# Mutating a helical minibinder against a Brevundimonas DUF985 protein

A tryptophan, carried on a loop beside a group of strands bearing tyrosines and aliphatic side chains, was the most distinctive residue of the site studied on this DUF985 domain-containing protein from Brevundimonas. The structures and binding outcomes described here were all computed, and none was measured.

Target sequence: MDFTVEEVIGNLGLQALDDGVWERAMAAAGGAEPCGVVSAYRLLTPEASHDWRAVEAEELWTVYMGAALEVELATEAGVRLETLTAGSGRWLTVPEGGWIRTRAIGGWCLAGRIGPVQGVGLS

Starting design: SKREALIRAILLQIMMGAGVGPSISKTLINFLKERAKNGKEVSEEIVKKVIDKDPELKEFFSSDKGKEVFRKIREALQ

Predicted complex (target, then binder):
């Protein structure tokens, strides 16, 4: 069953973030202590510009629907390339202190991102 | 706690994605299932606790759609 990109954007309430990038993020707190965790849907198209972003706190990434997502992780050890695909069920851990960039391959990609408030790029 | 915050983040994404397609909830439920296997990080009891503390989640999981999703969560955590 294929959804159009417009249906996914509309049904999830995604807002335009950059050219070719749509997102909806919400903060989640655990219990009485403020340890904010941000959950976000992020839709990317292949036309989106994907610059490096610093990762200030651990993030978890997955792909729900659509094309594969390439994730580049830059750390002190070097640059590592990971590919996430819909249906795999994999969640990639992106460690704090590194840099990340993402690219949708061959079509639009609906990704999920989970992380603490400071580390998930809400600004 | 960090565990409860992570579970809440997962449940919020399930709620938000409920109308889009089963692949979203399937992926998120599998995340909970794998965490339950790995040292009791997730259980039905903890999931219920997190739902009961969040008015939006409580409302969603009381609906017909939410009850169906919770049944799948319970089955996955068994």
């Amino acid at each position: 069953m294929d959804f159009t990109v417009e249906e996914v954007i509309g049904n999830l309430g995604l807002q335009a973030l950059d050219d070719g990038v749509w997102e909806r993020a919400m903060a989640a707190a655990g219990g009485a202590e403020p340890c904010g965790v941000v959950s976000a849907y992020r839709l990317l198209t292949p036309e989106a510009s994907h610059d490096w972003r610093a990762v200030e706190a651990e993030e978890l990434w997955t792909v729900y629907m659509g094309a594969a997502l390439e994730v580049e992780l830059a750390t002190e050890a070097g640059v590592r390339l990971e590919t996430l695909t819909a249906g795999s069920g994999r969640w990639l851990t992106v460690p704090e202190g590194g840099w990340i960039r993402t690219r949708a391959i061959g079509g639009w990609c609906l990704a999920g991102r989970i992380g603490p408030v400071q580390g998930v790029g809400l600004s | 706690s960090k565990r409860e915050a992570l579970i809440r983040a997962i449940l919020l994404q399930i709620m938000m994605g409920a109308g889009v397609g089963p692949s979203i909830s399937k992926t998120l439920i599998n995340f909970l299932k794998e965490r339950a296997k790995n040292g009791k990080e997730v259980s039905e009891e903890i999931v219920k606790k997190v739902i009961d503390k969040d008015p939006e989640l409580k409302e969603f999981f009381s609906s017909d759609k939410g009850k169906e999703v919770f049944r799948k969560i319970r089955e996955a955590l068994q």

The 78-residue minibinder met the site with two helices. Its first helix lay against the target's Arg24, Met26 and the strand from Val37 to Tyr41, while its second reached the target's Leu60, Tyr64 and Trp91. Each variant was made from the best design so far, called the incumbent, and compared with it. All mutations were in the binder.

## 1. Positions 9, 28 and 31

It was Ala9→Pro, Leu28→Phe and Phe31→Tyr that were evaluated, and the variant was predicted to bind far more loosely than the starting design. No reliable pose emerged. Ala9 had grazed the target's Val37, Ser39 and Ile114, while Leu28 and Phe31 had both rested on the target's Trp91. Proline may have disrupted the first helix, though its effect was not isolated.

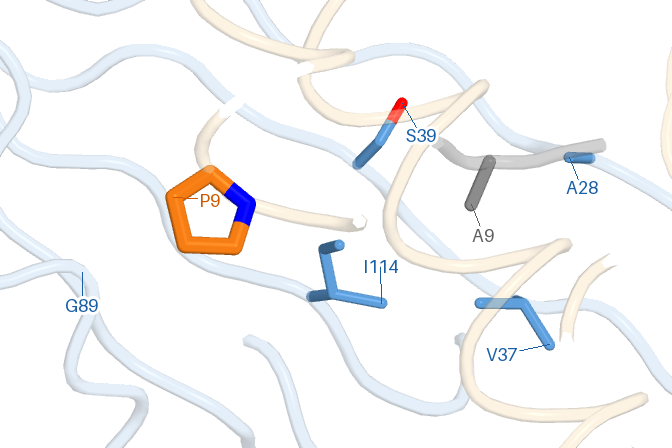
Ala9→Pro, overlaid on the earlier pose near the target's Val37, Ser39 and Ile114, with the old side chain gray, the new one orange and target residues blue. Here and below, any dashes link polar atoms that lie close in one sampled model; the text counts only contacts that most of the models share.

## 2. Positions 6 and 16

Leu6→Lys with Met16→Asp appeared, in the model, to render the binder far less potent, and its position became uncertain. Leu6 had lightly touched the target's Val37, Leu60 and Ile114, and Met16 had packed against the target's Arg24, Met26 and Tyr41. Both mutations replaced a hydrophobic side chain with a charged one, so either could have been responsible.

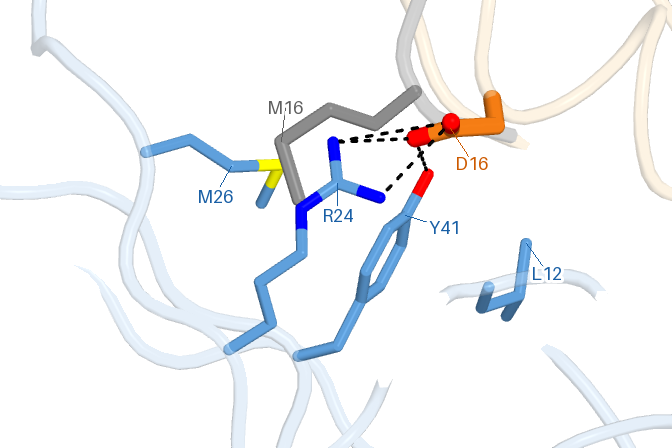
Met16→Asp beside the target's Arg24, Met26 and Tyr41.

## 3. Position 6

Following Leu6→Val, predicted binding was greatly reduced, with no dependable pose. Leucine's faint contacts with the target's Val37, Leu60 and Ile114 hardly explained so large a loss. Valine is shorter and less favorable in helices, so it may have weakened the binder's own fold.

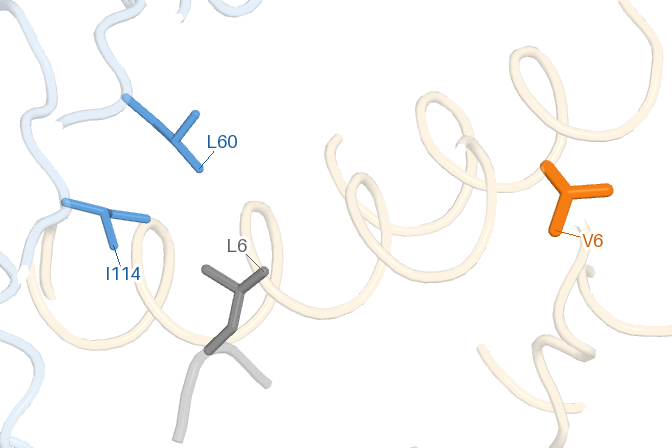
Leu6→Val, overlaid on the earlier pose near the target's Leu60 and Ile114.

## 4. Positions 1, 13 and 19

The variant carrying Ser1→Ile, Gln13→Trp and Gly19→Thr was predicted to be a much looser binder and could not be placed reliably. Ser1 had made no lasting contact, and Gly19 had only brushed the target's Asn11. Gln13 had hydrogen-bonded to the target's Tyr41, Tyr64 and Ala40 backbone, making the bulky tryptophan the likeliest culprit.

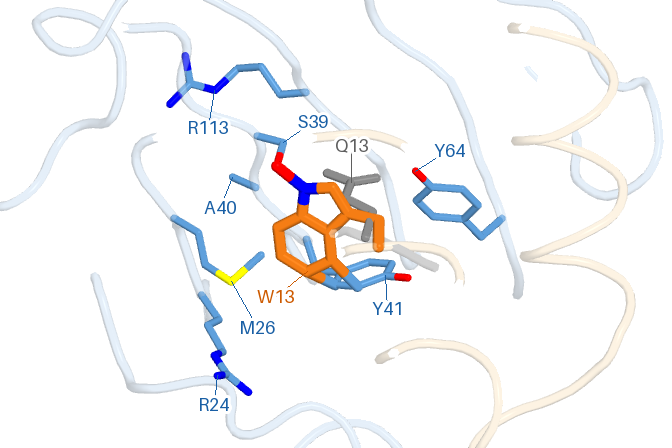
Gln13→Trp among the target's Ser39, Ala40, Tyr41 and Tyr64.

## 5. Positions 12, 13 and 16

Leu12→Tyr, Gln13→Leu and Met16→Asp rendered the binder less potent in the prediction, and the pose shifted. Tyr12 kept contact with the target's Met26 and added Cys35. Leu13 packed against the target's Met26, Val37, Ala40 and Ile114, but glutamine's hydrogen bonds were gone. Asp16 formed a salt bridge with the target's Arg24 and a hydrogen bond to its Tyr41, which perhaps could not offset that loss.

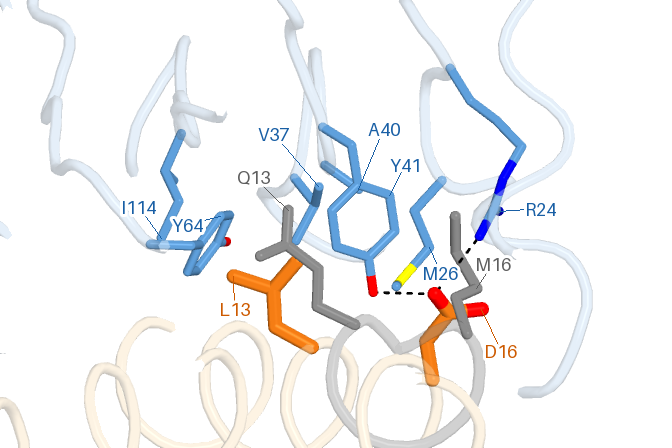
Gln13→Leu and Met16→Asp with the target's Arg24, Met26, Val37, Ala40 and Tyr41.

## 6. Positions 16, 28 and 31

Following Met16→Leu, Leu28→Met and Phe31→Tyr, predicted binding was essentially unaltered, and the incumbent stayed. Leu16 still met the target's Arg24 and Met26 but not Tyr41. Met28 gave up leucine's firm packing on the target's Tyr64 and Trp91, whereas Tyr31 preserved the contacts with the target's Leu60 and Trp91. A new hydrogen bond from the binder's Ser23 to the target's Tyr64 backbone may have helped compensate.

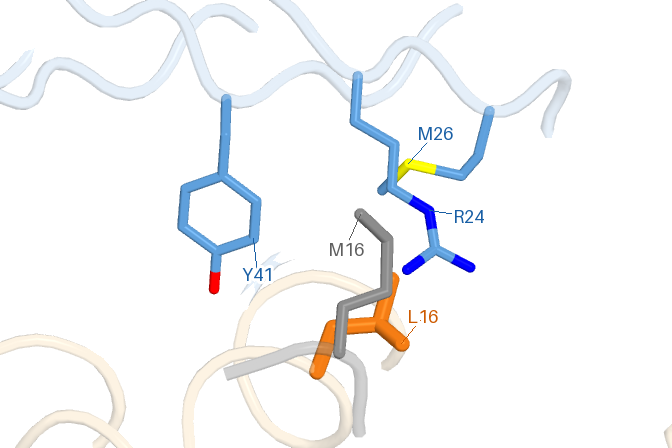
Met16→Leu beside the target's Arg24, Met26 and Tyr41.

## 7. Positions 31, 40 and 78

When Phe31→Ala, Lys40→Tyr and Gln78→Asp were evaluated, the result was a far looser predicted binder without a settled pose. The binder's Lys40 and Gln78 lay in loops with no persistent target contact. Suspicion therefore fell on alanine, probably too small to cover the target's Leu60 and Trp91 as phenylalanine had.

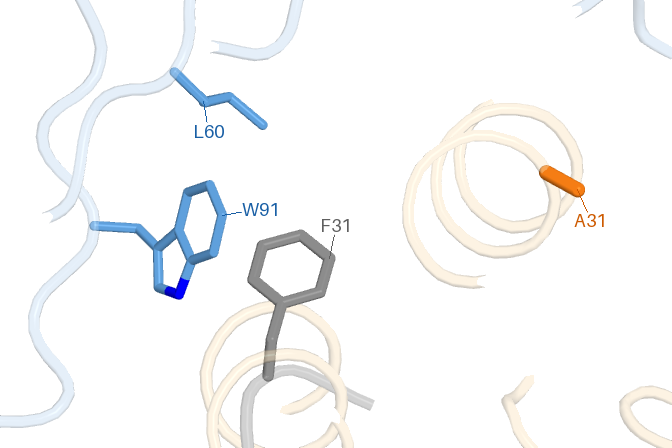
Phe31→Ala, overlaid on the earlier pose near the target's Leu60 and Trp91.

## 8. Position 4

Glu4→Gln left the binder about equally potent in the model and was not retained. Neither side chain engaged the target consistently, which suggested that this charge mattered little. The binder's Arg35 gained contact with the target's Leu122, to no evident benefit.

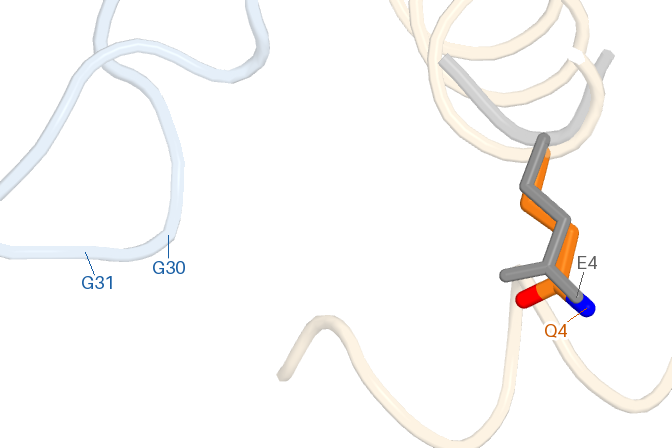
Glu4→Gln near the target's Gly30 and Gly31.

## 9. Positions 20 and 31

Following Val20→Ser and Phe31→Leu, predicted binding was enhanced, and this variant became the incumbent. Ser20 only skimmed the target's Asn11, Leu12 and Met65, where valine had packed. Leu31 maintained contact with the target's Leu60 and Trp91. The binder's Thr27 gained packing on the target's Thr62 and a backbone hydrogen bond with Trp91, so the second helix may have seated better, though neither mutation could be credited alone.

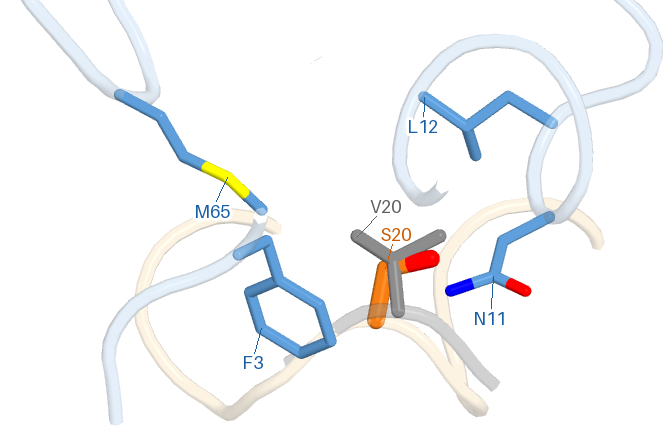
Val20→Ser near the target's Phe3, Asn11, Leu12 and Met65.

## 10. Position 16

It was Met16→Asp alone that was evaluated, and the resulting binder was predicted to be tighter than the incumbent, which it replaced. Methionine had packed against the target's Arg24 and Met26. Aspartate kept the Met26 contact, formed a salt bridge with Arg24 and hydrogen-bonded to the target's Tyr41. A carboxylate apparently suited these polar partners, so the losses in variants 2 and 5 probably arose from the accompanying mutations or the different background.

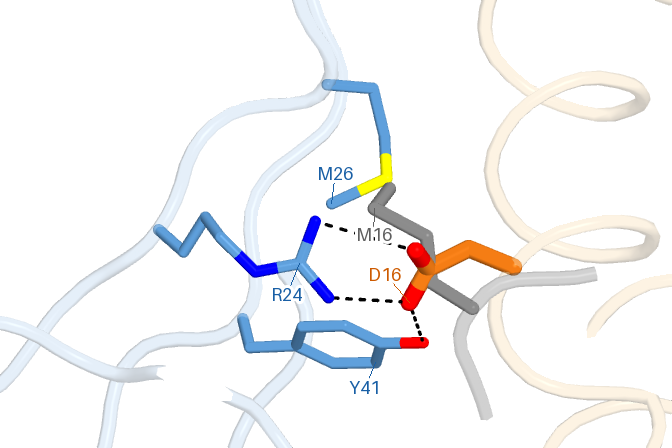
Met16→Asp with the target's Arg24, Met26 and Tyr41.

## 11. Positions 17, 20 and 23

Gly17→Ala, Ser20→Val and Ser23→Glu rendered the binder more potent in the prediction, and all were carried forward. Ala17 merely grazed the target's Tyr41, losing glycine's backbone hydrogen bond, and Glu23 remained in light contact with the target's Tyr64. The restored Val20 packed on the target's Leu12. The binder's Gln13 exchanged its hydrogen bond with the target's Tyr64 for bonds to Ser39, Tyr41 and the Ala40 backbone. Alanine and glutamate may also have steadied the helices, but individual contributions were unresolved.

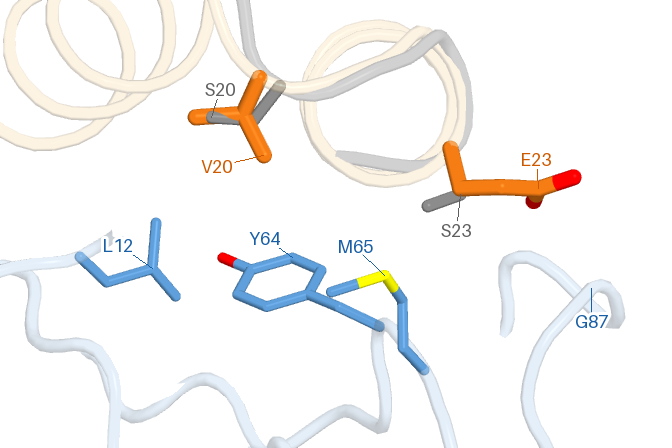
Ser20→Val and Ser23→Glu near the target's Leu12, Tyr64 and Met65.

## 12. Positions 24 and 27

Following Ile24→Lys and Thr27→Ile, predicted binding fell sharply and no trustworthy pose remained. Ile24 had rested against the target's Tyr41 and Tyr64, and Thr27 had fitted among the target's Thr62, Tyr64, Gly89 and Trp91. A charge on the aromatic surface, or extra bulk in that niche, could have been responsible.

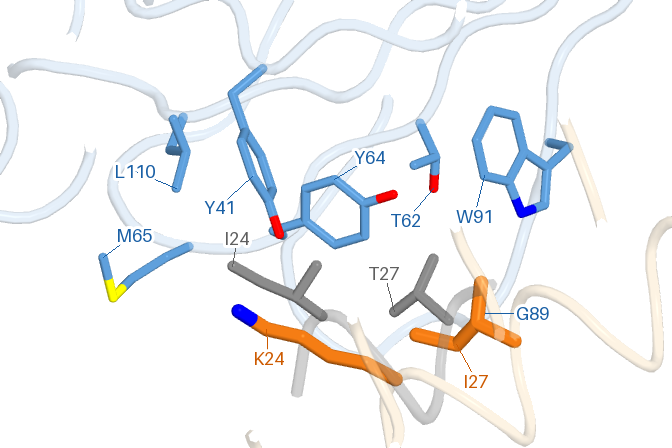
Ile24→Lys and Thr27→Ile among the target's Tyr41, Thr62, Tyr64 and Trp91.

## 13. Positions 6, 17 and 24

The combination of Leu6→Trp, Ala17→Tyr and Ile24→Val gave a binder predicted to be far looser than the incumbent. Trp6 packed on the target's Val37, Glu58, Leu60 and Ile114, and Tyr17 on its Tyr41 and Tyr64, where both predecessors had been peripheral. Val24, however, lost isoleucine's hold on those tyrosines, and the binder's Gln13 lost its bond to the target's Ala40 backbone. The added bulk may have displaced more useful interactions.

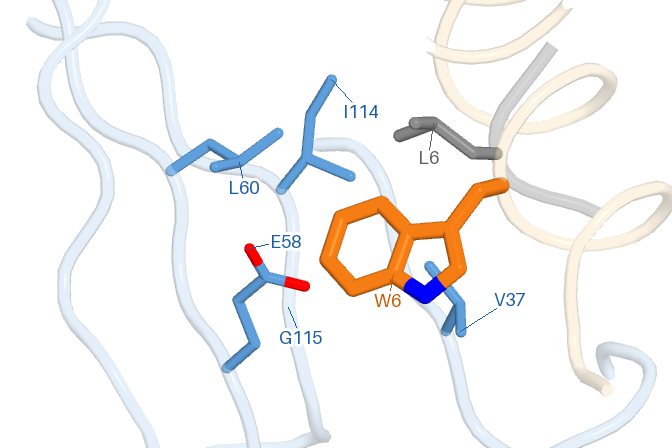
Leu6→Trp beside the target's Val37, Glu58, Leu60 and Ile114.

## 14. Positions 1, 12 and 24

Ser1→Met, Leu12→Ser and Ile24→Met appeared to render the binder much less potent, with no credible pose in the model. Ser1 had lacked stable contacts, and the binder's Leu12 had only brushed the target's Met26 and Ala27. Flexible methionine may have fitted the target's Tyr41 and Tyr64 less well than Ile24, although serine could also have weakened the first helix.

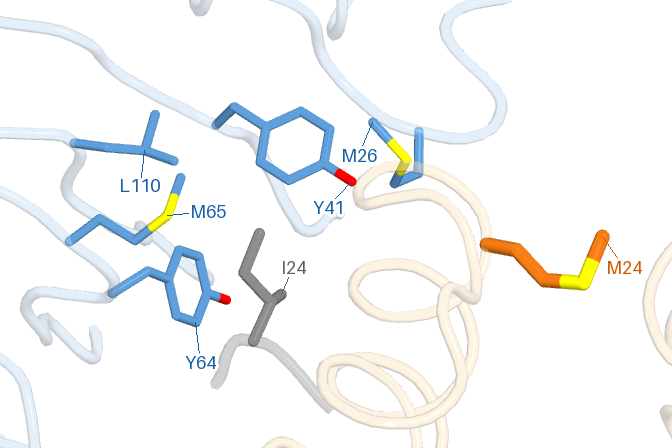
Ile24→Met, overlaid on the earlier pose near the target's Tyr41, Tyr64 and Met65.

## 15. Positions 12, 20 and 24

Following Leu12→Arg, Val20→Ala and Ile24→Gly, predicted binding was greatly reduced. Arg12 gained packing on the target's Met26 and Ala28, but Ala20 no longer reached the target's Leu12, and Gly24 scarcely met its Tyr64. The binder's Gln13 also lost hydrogen bonds to the target's Ala40 and Tyr41. Since a small residue had been tolerated at position 20 in variant 9, removing isoleucine seemed the more damaging change.

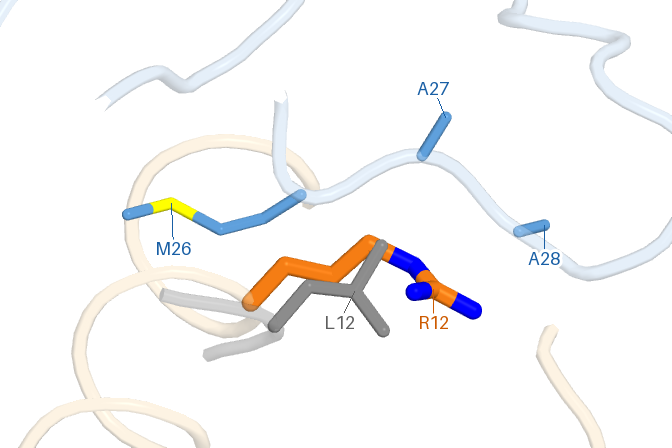
Leu12→Arg beside the target's Met26, Ala27 and Ala28.

## 16. Position 5

It was Ala5→Ile that was evaluated, and the variant was predicted to bind far more loosely, without a well-defined pose. Alanine had made only slight contact with the target's Val37. That contact did not explain the loss, but there may have been no room for a larger, branched side chain.

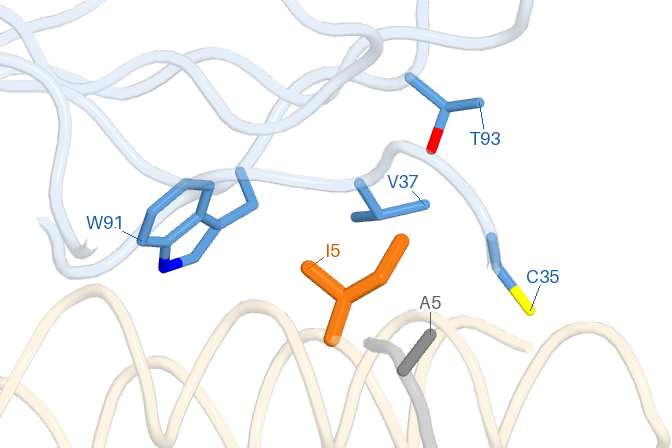
Ala5→Ile, overlaid on the earlier pose near the target's Cys35 and Val37.

## 17. Positions 1, 13 and 16

Ser1→Tyr, Gln13→Ile and Asp16→Tyr rendered the binder far less potent in the prediction, and its placement was unresolved. Ser1 had held no steady contact. Isoleucine could not supply Gln13's side-chain hydrogen bonds along the target's Ser39 to Tyr41, nor tyrosine the salt bridge from Asp16 to the target's Arg24. The combined loss of these polar anchors was the probable cause.

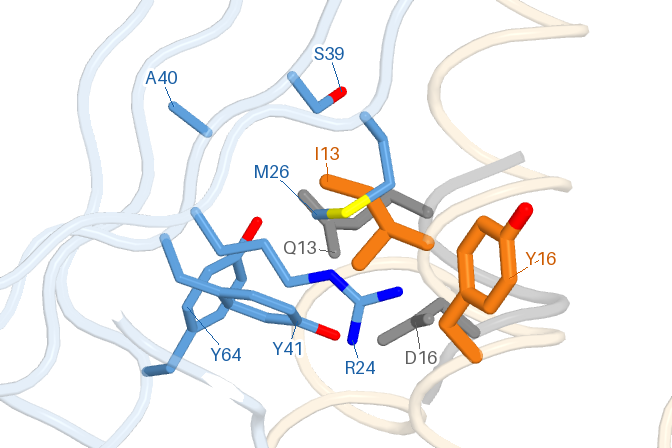
Gln13→Ile and Asp16→Tyr with the target's Arg24, Met26, Ser39, Ala40 and Tyr41.

## 18. Positions 30 and 31

Following Asn30→Asp and Leu31→Lys, predicted binding dropped steeply, and no convincing pose was found. Asn30 had hydrogen-bonded to the backbone of the target's Gly89, and aspartate lacks its side-chain donor. Lysine brought a charge to where Leu31 had covered the target's Leu60 and Trp91. Either change could have unseated the second helix.

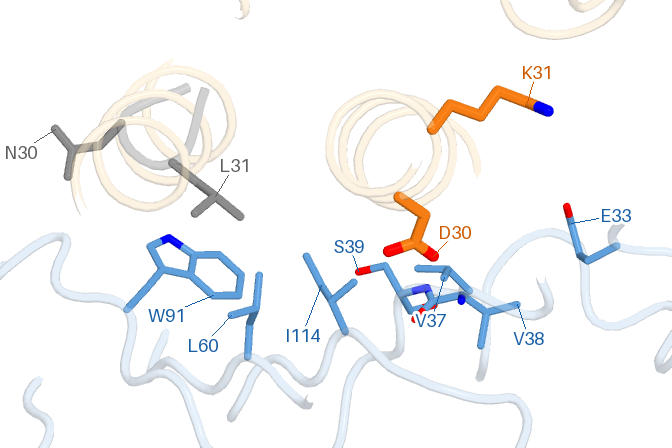
Asn30→Asp and Leu31→Lys, overlaid on the earlier pose near the target's Leu60 and Trp91.

## What the predictions favored

The best design was variant 11, which differed from the start by Met16→Asp, Gly17→Ala, Ser23→Glu and Phe31→Leu. It was predicted to bind far better than the starting design, with a confidently modelled interface.

Final design: SKREALIRAILLQIMDAAGVGPEISKTLINLLKERAKNGKEVSEEIVKKVIDKDPELKEFFSSDKGKEVFRKIREALQ

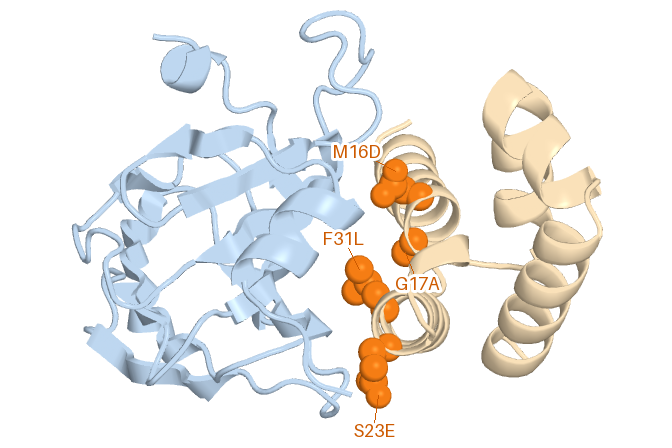
The final complex, with the target pale blue, the binder pale orange and side chains differing from the start as orange spheres.

On the binder's first helix, the predictions favored polar anchors: glutamine at position 13, bonded along the target's Ser39 to Tyr41, and aspartate at 16, paired with the target's Arg24. Aspartate was the only improvement shown in isolation. Small residues at binder positions 5 and 9 lay against the target's Val37, and Val20 met the target's Leu12.

On the second helix, they favored medium-sized hydrophobic residues, with Ile24, Leu28 and Leu31 covering the target's Tyr41, Leu60, Tyr64 and Trp91. The binder's Thr27 and Asn30 held the target's Gly89 to Trp91 loop, while its Arg8 and Arg35 formed salt bridges with the target's Glu33 and Glu58, respectively.

The predictions argued most directly against enlarging the binder's Ala5 or shortening its Leu6. From combined mutations, and hence less certainly, they also discouraged replacing Gln13 or Ile24, putting proline in the first helix, and placing a very small or charged residue at position 31.